The target was the bacteriophage CI repressor N-terminal domain-containing protein.

Target sequence: MIKFDNSRNVINRILSAYKLKTVKSLADRWDITASVIGSRVQRNTFPSDFVIKCILDTGADLKWLCTGEGEPNIDGIKTEKKSIELSSEALEKLERIAALKNSGAITDDEYQLLKSSIFNK

Starting nanobody, numbered sequentially along the chain: EVQLVESGGGVVQPGRSLRLSCAASGFTLSYYFMHWVRQAPGKGLEWIGNIYVGGETDYNPSLKSLVTISRDDSTNTLYLQMNSLRAEDTAIYYCARGNFWSDDVEDFEYWGKGTLVTVSS

Predicted complex (target, then binder):
């Protein structure tokens, strides 16, 4: 049995993988009616066919699509890092640079650069 | 129960920067599309931008160079960084949870109470 949290969350992650905002736009992309997608949300059943198609089209990670855990891995090279599990060291660095920004010791641009380096190591 | 609470608003001089926070409770922020919207006195709602479930951002083209949306999954908090503020940026700023049935601003499903930002000398 494939574990997933719920169909609404799975559809939200599928939408995110395609960079779409609505069920209608996804239905248009897939050349189906919005009611097909809506019925899966209503029944709260695992949409295996939608998940497989999403993986083939976008490269999104199966575990992330099903549960929200792990990395989205969309397009292989455009993986969003904001859901990355953080080490103790990374959390300490984030706290330090946030304190520097709040005190005015670094600019917003410097903060974004330093934050990026923590997530992109 | 779903709650969104904005903070960080206040009076700020033109040319300054400001970061707004939106604390979410009752749901996991990273599972939903989240939006920032503002309303200037006597005007309609203006969409600022969103963050996708996977963490990528999308912005109103007229504001794209002035704003940055981010989130911190460990604190379940959404952020709006605004730079080079002008008098025309005076508004109530709202965070909102998206509704994948419609991307119309009026149809977002949960809203905070808003935080007032006043840009004046």
């Amino acid at each position: 049995m494939i574990k997933f949290d719920n169909s609404r969350n799975v559809i939200n992650r599928i939408l995110s993988a395609y960079k779409l905002k609505t069920v209608k736009s996804l239905a248009d992309r897939w050349d189906i009616t919005a009611s097909v997608i809506g019925s899966r949300v209503q029944r709260n059943t695992f949409p295996s066919d939608f998940v497989i198609k999403c993986i083939l089209d976008t490269g999104a990670d199966l575990k992330w699509l099903c549960t929200g855990e792990g990395e989205p891995n969309i397009d292989g090279i455009k993986t969003e890092k904001k859901s990355i599990e953080l080490s103790s060291e990374a959390l300490e660095k984030l706290e330090r640079i946030a304190a520097l920004k709040n005190s005015g010791a670094i600019t917003d641009d410097e903060y974004q650069l330093l934050k990026s380096s923590i997530f992109n190591k | 129960e779903v709650q969104l609470v904005e903070s960080g608003g206040g009076v700020v001089q033109p040319g300054r920067s400001l970061r707004l926070s939106c604390a979410a409770s009752g749901f996991t922020l990273s599972y939903y599309f989240m939006h920032w919207v503002r309303q200037a006195p006597g005007k309609g709602l203006e969409w600022i931008g969103n963050i996708y479930v996977g963490g990528e951002t999308d912005y109103n083209p007229s504001l794209k160079s002035l704003v940055t949306i981010s989130r911190d999954d460990s604190t379940n908090t959404l952020y709006l960084q605004m730079n080079s503020l002008r008098a025309e940026d005076t508004a109530i700023y709202y965070c909102a949870r998206g509704n994948f049935w419609s991307d119309d601003v009026e149809d977002f499903e949960y809203w905070g109470k808003g935080t007032l930002v006043t840009v004046s000398s």

All structures and binding outcomes described here were predicted by computation, not measured.

In round 1, the binder's Phe33Val mutation in CDR1 made predicted binding weaker. Phe33 had rested against the target's Leu15, Ser16 and Lys21, and with valine there the model could not place the nanobody with confidence. Valine is also hydrophobic, but it is short and branches close to the backbone, so it probably could not reach the surface that the ring had covered. The starting design remained the running best.

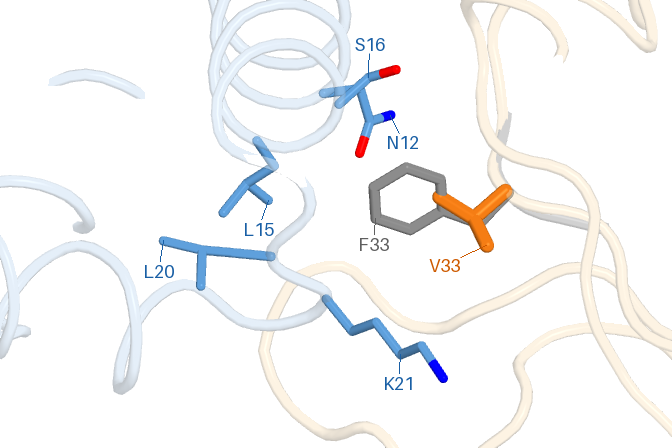
Phe33Val laid onto the earlier design's pose, with the old side chain in gray, the new one in orange and target residues, including Leu15, Ser16 and Lys21, in blue. Throughout, dashed lines are the polar contacts of just the one model drawn; the text counts only contacts that most of the models share.

Round 2 tried Gly54Met in CDR2, and by the model this variant was far less likely to bind. The backbone of Gly54 had formed a hydrogen bond with the target's Ser16, whereas the mutant had no reliable binding geometry. Methionine has the same backbone groups, so the likely trouble was its long side chain, or the loss of a loop shape that glycine adopts easily.

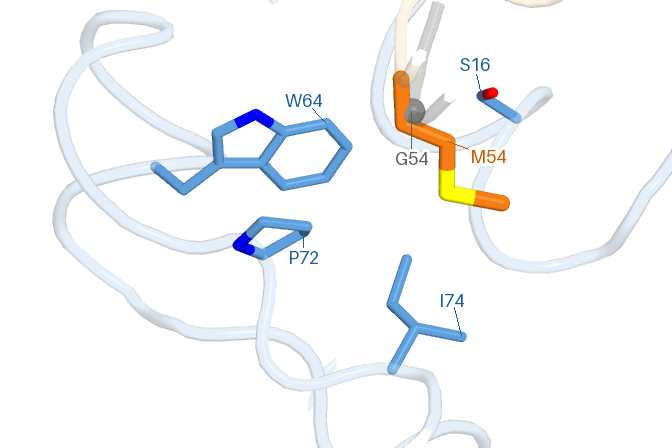
Gly54Met, shown with the target's Ser16, Trp64, Pro72 and Ile74.

Tyr31Phe in CDR1, the mutation of round 3, left predicted binding about the same. Tyr31 had only grazed the target's Asp5, Asn9, Asn12, Arg13, Thr67 and Gly68. Phenylalanine settled against Gly68, and the binder's Val53 gained packing against the target's Ser16. The tyrosine hydroxyl seemed to contribute little in this design, and the mutation was not kept.

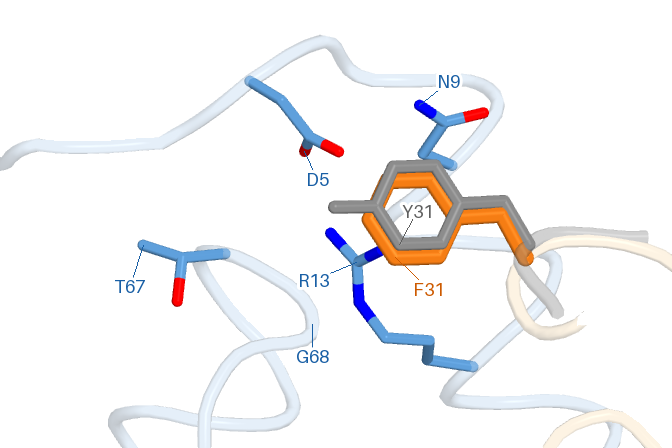
Tyr31Phe beside the target's Asp5, Asn9, Arg13, Thr67 and Gly68.

Round 4 introduced Val53Pro in CDR2, and predicted binding became stronger. Valine had lain against the target's Asn12 and Arg13, with a backbone hydrogen bond to Ser16. Proline stayed against Asn12 and packed against Ser16, giving up the hydrogen bond and the Arg13 contact, while the binder's Phe33 lost its contact with Ser16. These exchanges did not obviously explain the gain. Because its ring restricts the backbone, proline may have held the loop in a shape suited to the target helix. This variant became the running best.

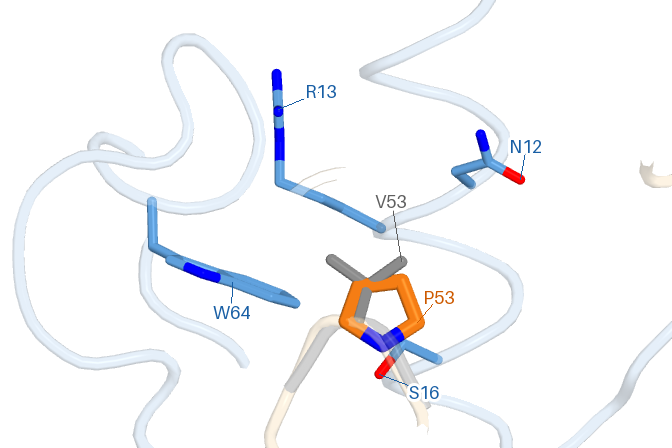
Val53Pro with the target's Asn12, Arg13, Ser16 and Trp64.

With Asn99Trp in CDR3, round 5 produced a design that the model rated much less likely to bind. Asn99 had made only glancing contact with the target's Arg8 and Lys21, and the tryptophan variant could not be positioned reliably. A lightly engaged residue does not necessarily have spare room around it, and the large indole may have crowded the interface or distorted the loop.

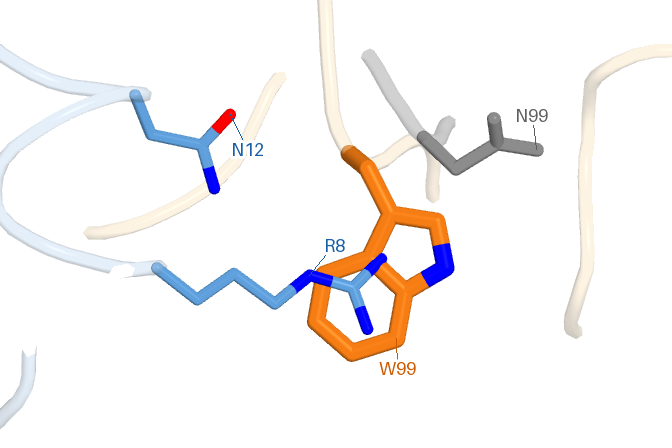
Asn99Trp laid onto the earlier design's pose, with the target's Arg8 and Asn12.

Round 6 tested Asp58Ala in CDR2, and predicted binding was far weaker. Asp58 had sat against the target's Lys21 and formed a salt bridge with it. No dependable complex emerged for alanine, whose methyl group offers neither a charge nor a hydrogen bond. The simplest reading was that this lysine needed its acidic partner.

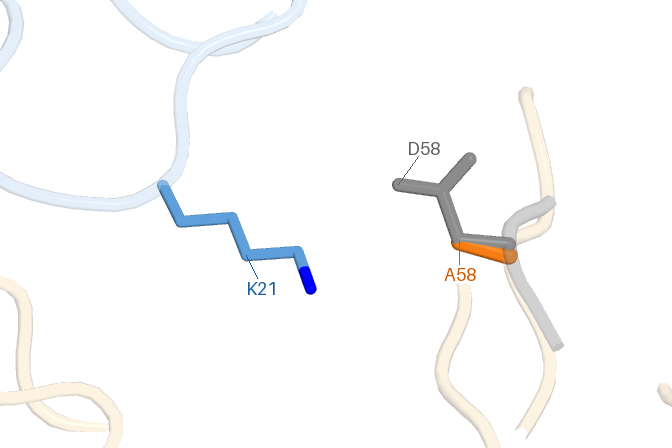
Asp58Ala and the target's Lys21.

The CDR1 mutation Tyr32Leu, in round 7, made the nanobody less likely to bind in the model. Tyrosine and leucine both just brushed the target's Asn9 and Asn12, so the contacts did not account for the difference. The aromatic ring may have helped to support the binder's own loops, and Tyr32 was retained.

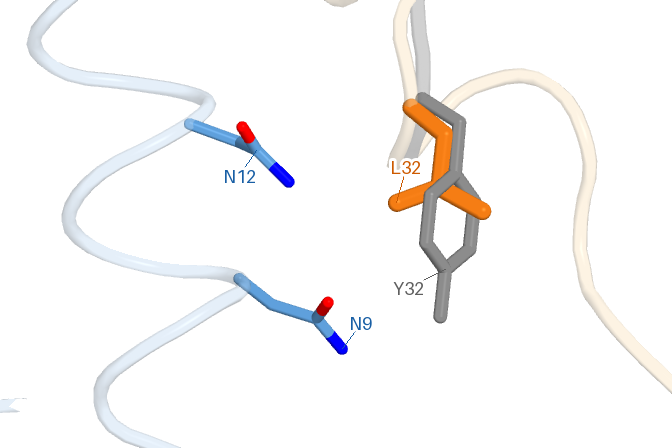
Tyr32Leu near the target's Asn9 and Asn12.

Round 8 made the Tyr31Leu mutation, which weakened predicted binding greatly. In the running best, now carrying Pro53, Tyr31 was more engaged than at the start. It packed against the target's Asn9 and hydrogen bonded to the backbone of Thr67, while its own backbone bonded to Asn12. Leucine preserved only the bond to Asn12. Its shorter, nonpolar side chain could not replace the hydroxyl, which, along with the lost packing, probably explained the drop.

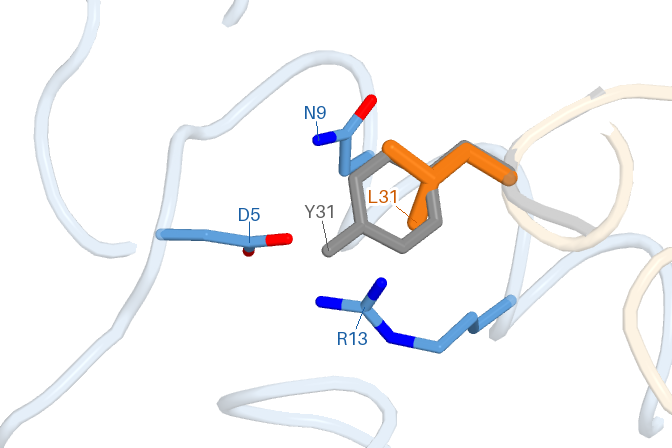
Tyr31Leu, with the old binder laid onto the new pose and the target's Asp5, Asn9 and Arg13 drawn.

Asp58Tyr followed in round 9 and was, by the model, far less likely to bind. The packing and salt bridge between Asp58 and the target's Lys21 gave way to an uncertain placement of the whole binder. An aromatic ring can lie along a lysine side chain, but it brings no negative charge. Since small alanine and large tyrosine both fared badly, charge seemed to matter more here than size.

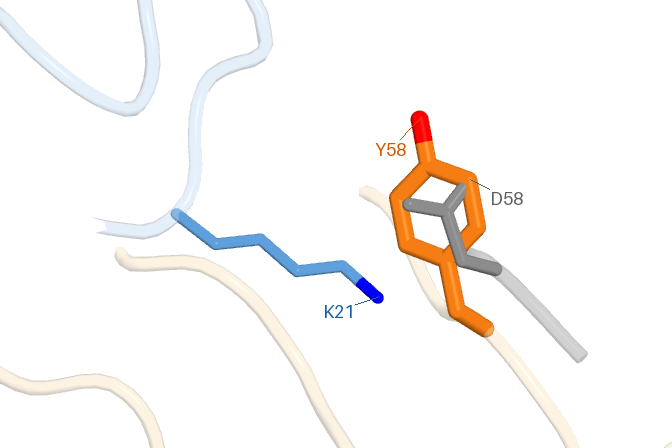
Asp58Tyr shown with the target's Lys21.

In round 10, Phe100Asn in CDR3 led to much weaker predicted binding. The phenyl ring had nestled among the target's Arg8, Ile11, Asn12, Leu15, Val23 and Val41, with a hydrogen bond joining the backbones of Phe100 and Val23. Asparagine kept that bond and the Val23 packing, and added a hydrogen bond to Asn12, but lost the rest. The binder's Glu56 also stopped packing against the target's Lys19. A new polar contact was apparently poor compensation for vacating a largely hydrophobic pocket.

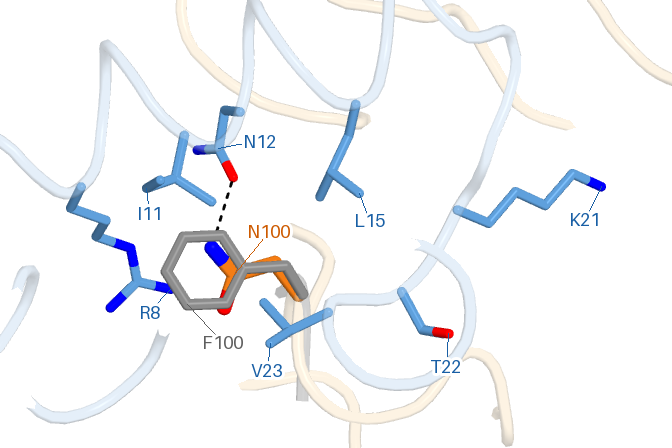
Phe100Asn among target residues including Arg8, Ile11, Asn12, Leu15 and Val23.

Round 11 tried Asn99Leu, and the model judged binding far less likely. Where asparagine had skimmed the target's Arg8 and Lys21, leucine left no trustworthy complex to inspect. Leucine is close to asparagine in size, so bulk alone could hardly explain both this result and that of tryptophan. Both removed the small polar amide, which may have helped to shape CDR3 just ahead of Phe100.

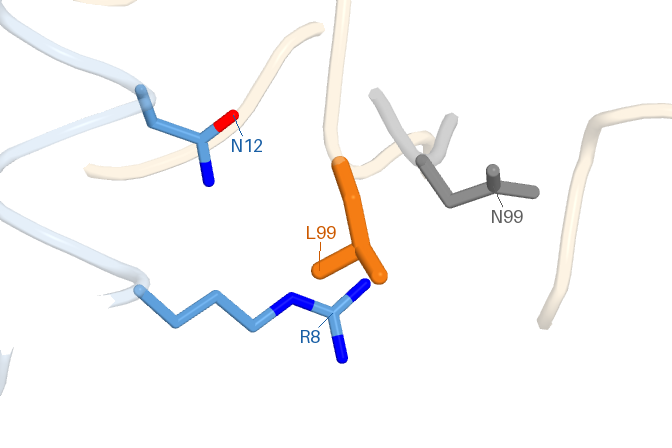
Asn99Leu laid onto the earlier design's pose, beside the target's Arg8 and Asn12.

Gly98Tyr, also in CDR3, sharply weakened predicted binding in round 12. Gly98 had no persistent contact with the target, and the model found no convincing arrangement for the mutant, so the contacts gave no explanation. Glycine may have been needed for a tight bend, or may have occupied a spot with no room for a ring.

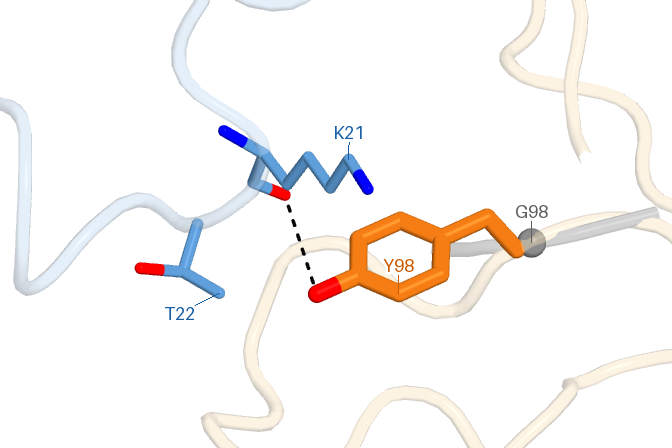
Gly98Tyr with the target's Lys21 and Thr22.

Round 13 brought Phe33Tyr, which left the design much less likely to bind according to the model. In the running best, Phe33 was packed against the target's Asn12, Leu15, Leu20 and Lys21. Tyrosine adds only a hydroxyl, yet the binder's position became uncertain. That group may have met a snug, mostly nonpolar site with no partner for it. Together with the valine result, this suggested a close fit to phenylalanine.

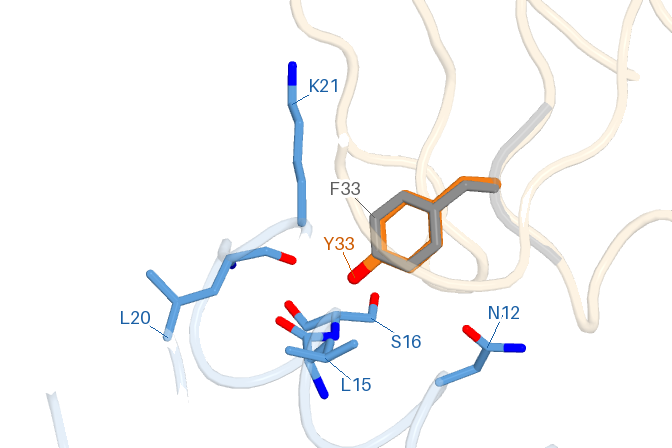
Phe33Tyr laid onto the earlier design's pose, with the target's Asn12, Leu15, Ser16, Leu20 and Lys21.

Round 14 tested Leu29Ile in CDR1, and by the model the nanobody became more likely to bind. Neither residue kept up any contact with the target, so the interface offered no direct reason. Moving the branch point nearer the backbone might have adjusted how CDR1 sat on the body of the nanobody. Ile29 joined Pro53 in the running best.

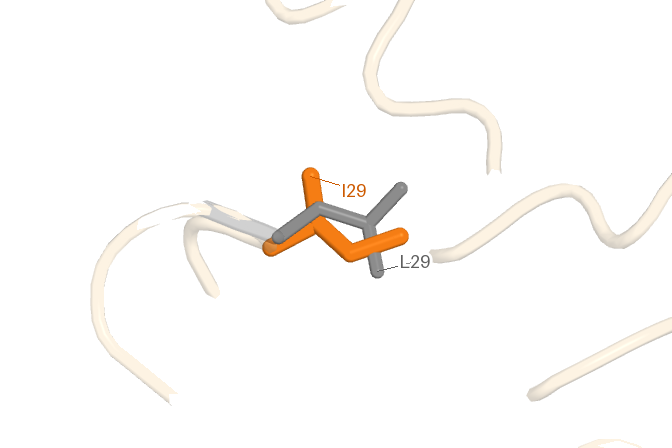
Leu29Ile, with no target residue close enough to be drawn.

After Pro53His in round 15, predicted binding was far weaker. Proline had fitted against the target's Asn12 and Ser16, while the histidine variant found no well-defined place on the target. Histidine is larger and more polar than either proline or valine, and it lacks proline's backbone restraint. The position seemed to favor a compact, nonpolar residue against the helix.

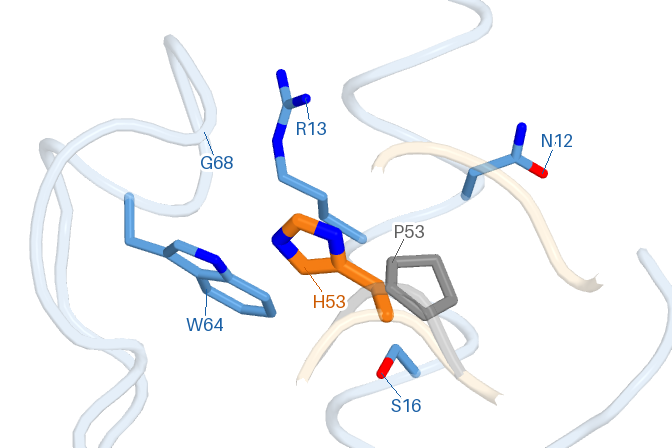
Pro53His alongside the target's Asn12, Arg13, Ser16, Trp64 and Gly68.

Round 16 introduced Asn50Trp in CDR2, making binding far less likely in the model. Asn50 had hydrogen bonded to the target's Lys21, and the mutant complex could not be modelled with confidence. The binder's Phe33, Tyr52 and Asp58 also gathered around that lysine, so a bulky indole may have disrupted the whole cluster.

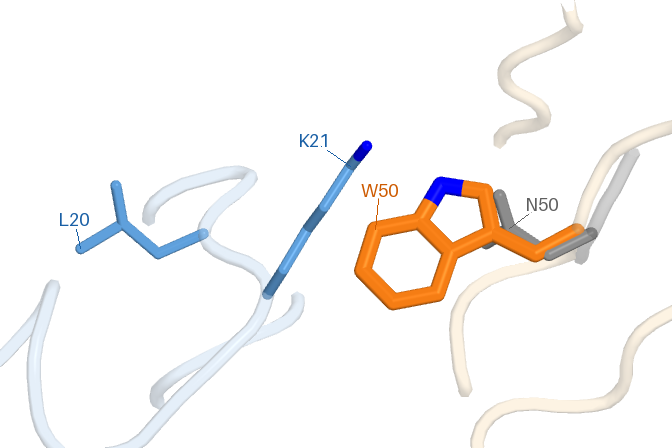
Asn50Trp next to the target's Leu20 and Lys21.

In round 17, Tyr31Asn strengthened predicted binding. Asparagine retained the packing against the target's Asn9 and the backbone hydrogen bond to Asn12, and it bonded to Arg13 in place of the Thr67 backbone. Elsewhere, the binder's Phe33 lost contact with the target's Asn12, and the binder's Asn50 lost its hydrogen bond to Lys21. Set beside leucine, the result suggested that position 31 benefited from a side chain able to hydrogen bond. Phenylalanine had been tolerated, but that was before Pro53, when the tyrosine was hardly engaged. Asn31 was carried into the running best.

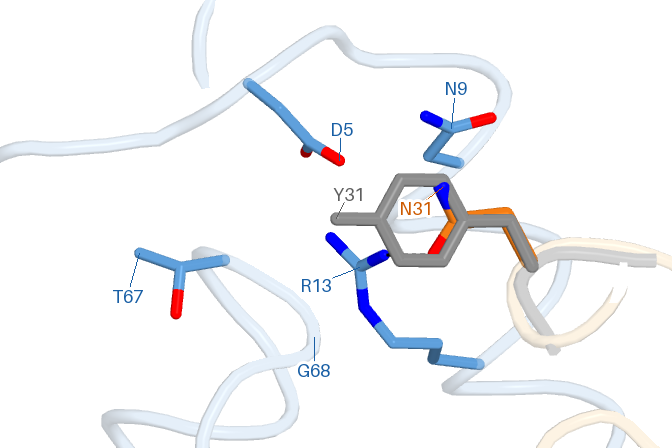
Tyr31Asn with the target's Asp5, Asn9, Arg13, Thr67 and Gly68.

Tyr52Gln in CDR2, tried in round 18, was less likely to bind by the model. The tyrosine had spread across the target's Ser16, Lys19 and Lys21, whereas glutamine scarcely reached Ser16. The binder's Phe33 and Asp58 also lost their packing against Lys21. The broad ring probably gave the lysine side chains a surface to lie on and held Lys21 in place for its other partners. Tyr52 was kept.

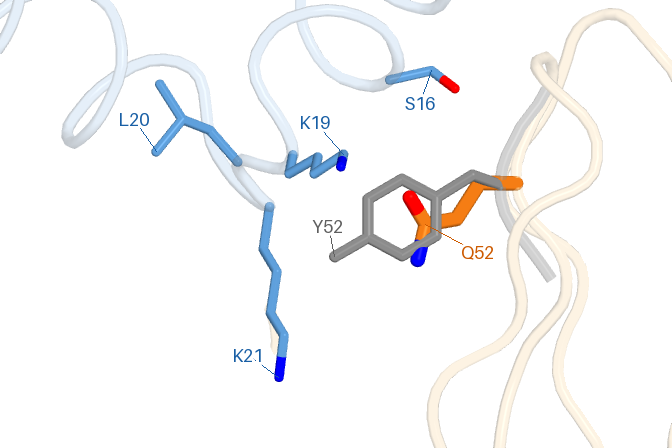
Tyr52Gln near the target's Ser16, Lys19, Leu20 and Lys21.

The best design overall came from round 17 and combined Leu29Ile, Tyr31Asn and Val53Pro. Its predicted binding was far stronger than that of the starting nanobody, and its interface was modelled with confidence.

Final sequence: EVQLVESGGGVVQPGRSLRLSCAASGFTISNYFMHWVRQAPGKGLEWIGNIYPGGETDYNPSLKSLVTISRDDSTNTLYLQMNSLRAEDTAIYYCARGNFWSDDVEDFEYWGKGTLVTVSS

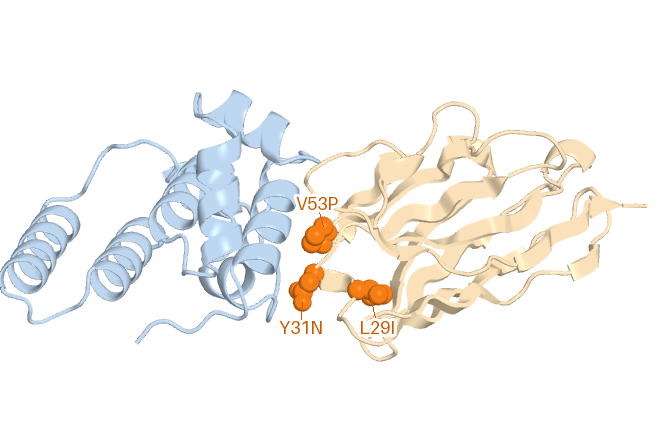
The whole final complex, with the target in pale blue, the binder in pale orange and the side chains that differ from the start as orange spheres.

Taken together, the predictions favored a binder with aromatic rings at the heart of the interface. Phe100 filled the pocket around the target's Ile11, Leu15, Val23 and Val41, Phe33 covered Leu15 and Lys21, and Tyr52 lay across Ser16, Lys19 and Lys21. Acidic residues complemented the target's positive charges, with Asp58 paired to Lys21, Glu56 to Lys19 and Glu109 to Arg8, although only Asp58 was tested. The binder's Trp101, against the target's Val23 and Gly38, and Asp103, against Thr22, also went untested, as did Arg97, which remained close to the like charge of the target's Arg8.

Along the target helix bearing Asn9, Asn12, Arg13 and Ser16, the model preferred compact binder residues: a hydrogen-bonding asparagine at 31, proline at 53 and glycine at 54. It also preferred isoleucine at 29 and tyrosine at 32 to leucine at either position. The changes to avoid, on these predictions, were replacing the interface rings with smaller side chains, adding a hydroxyl to Phe33, removing the charge at 58, putting bulk at 50, 53, 54 or 98, and making Asn99 hydrophobic. Having little or no contact with the target did not make a binder position free to change.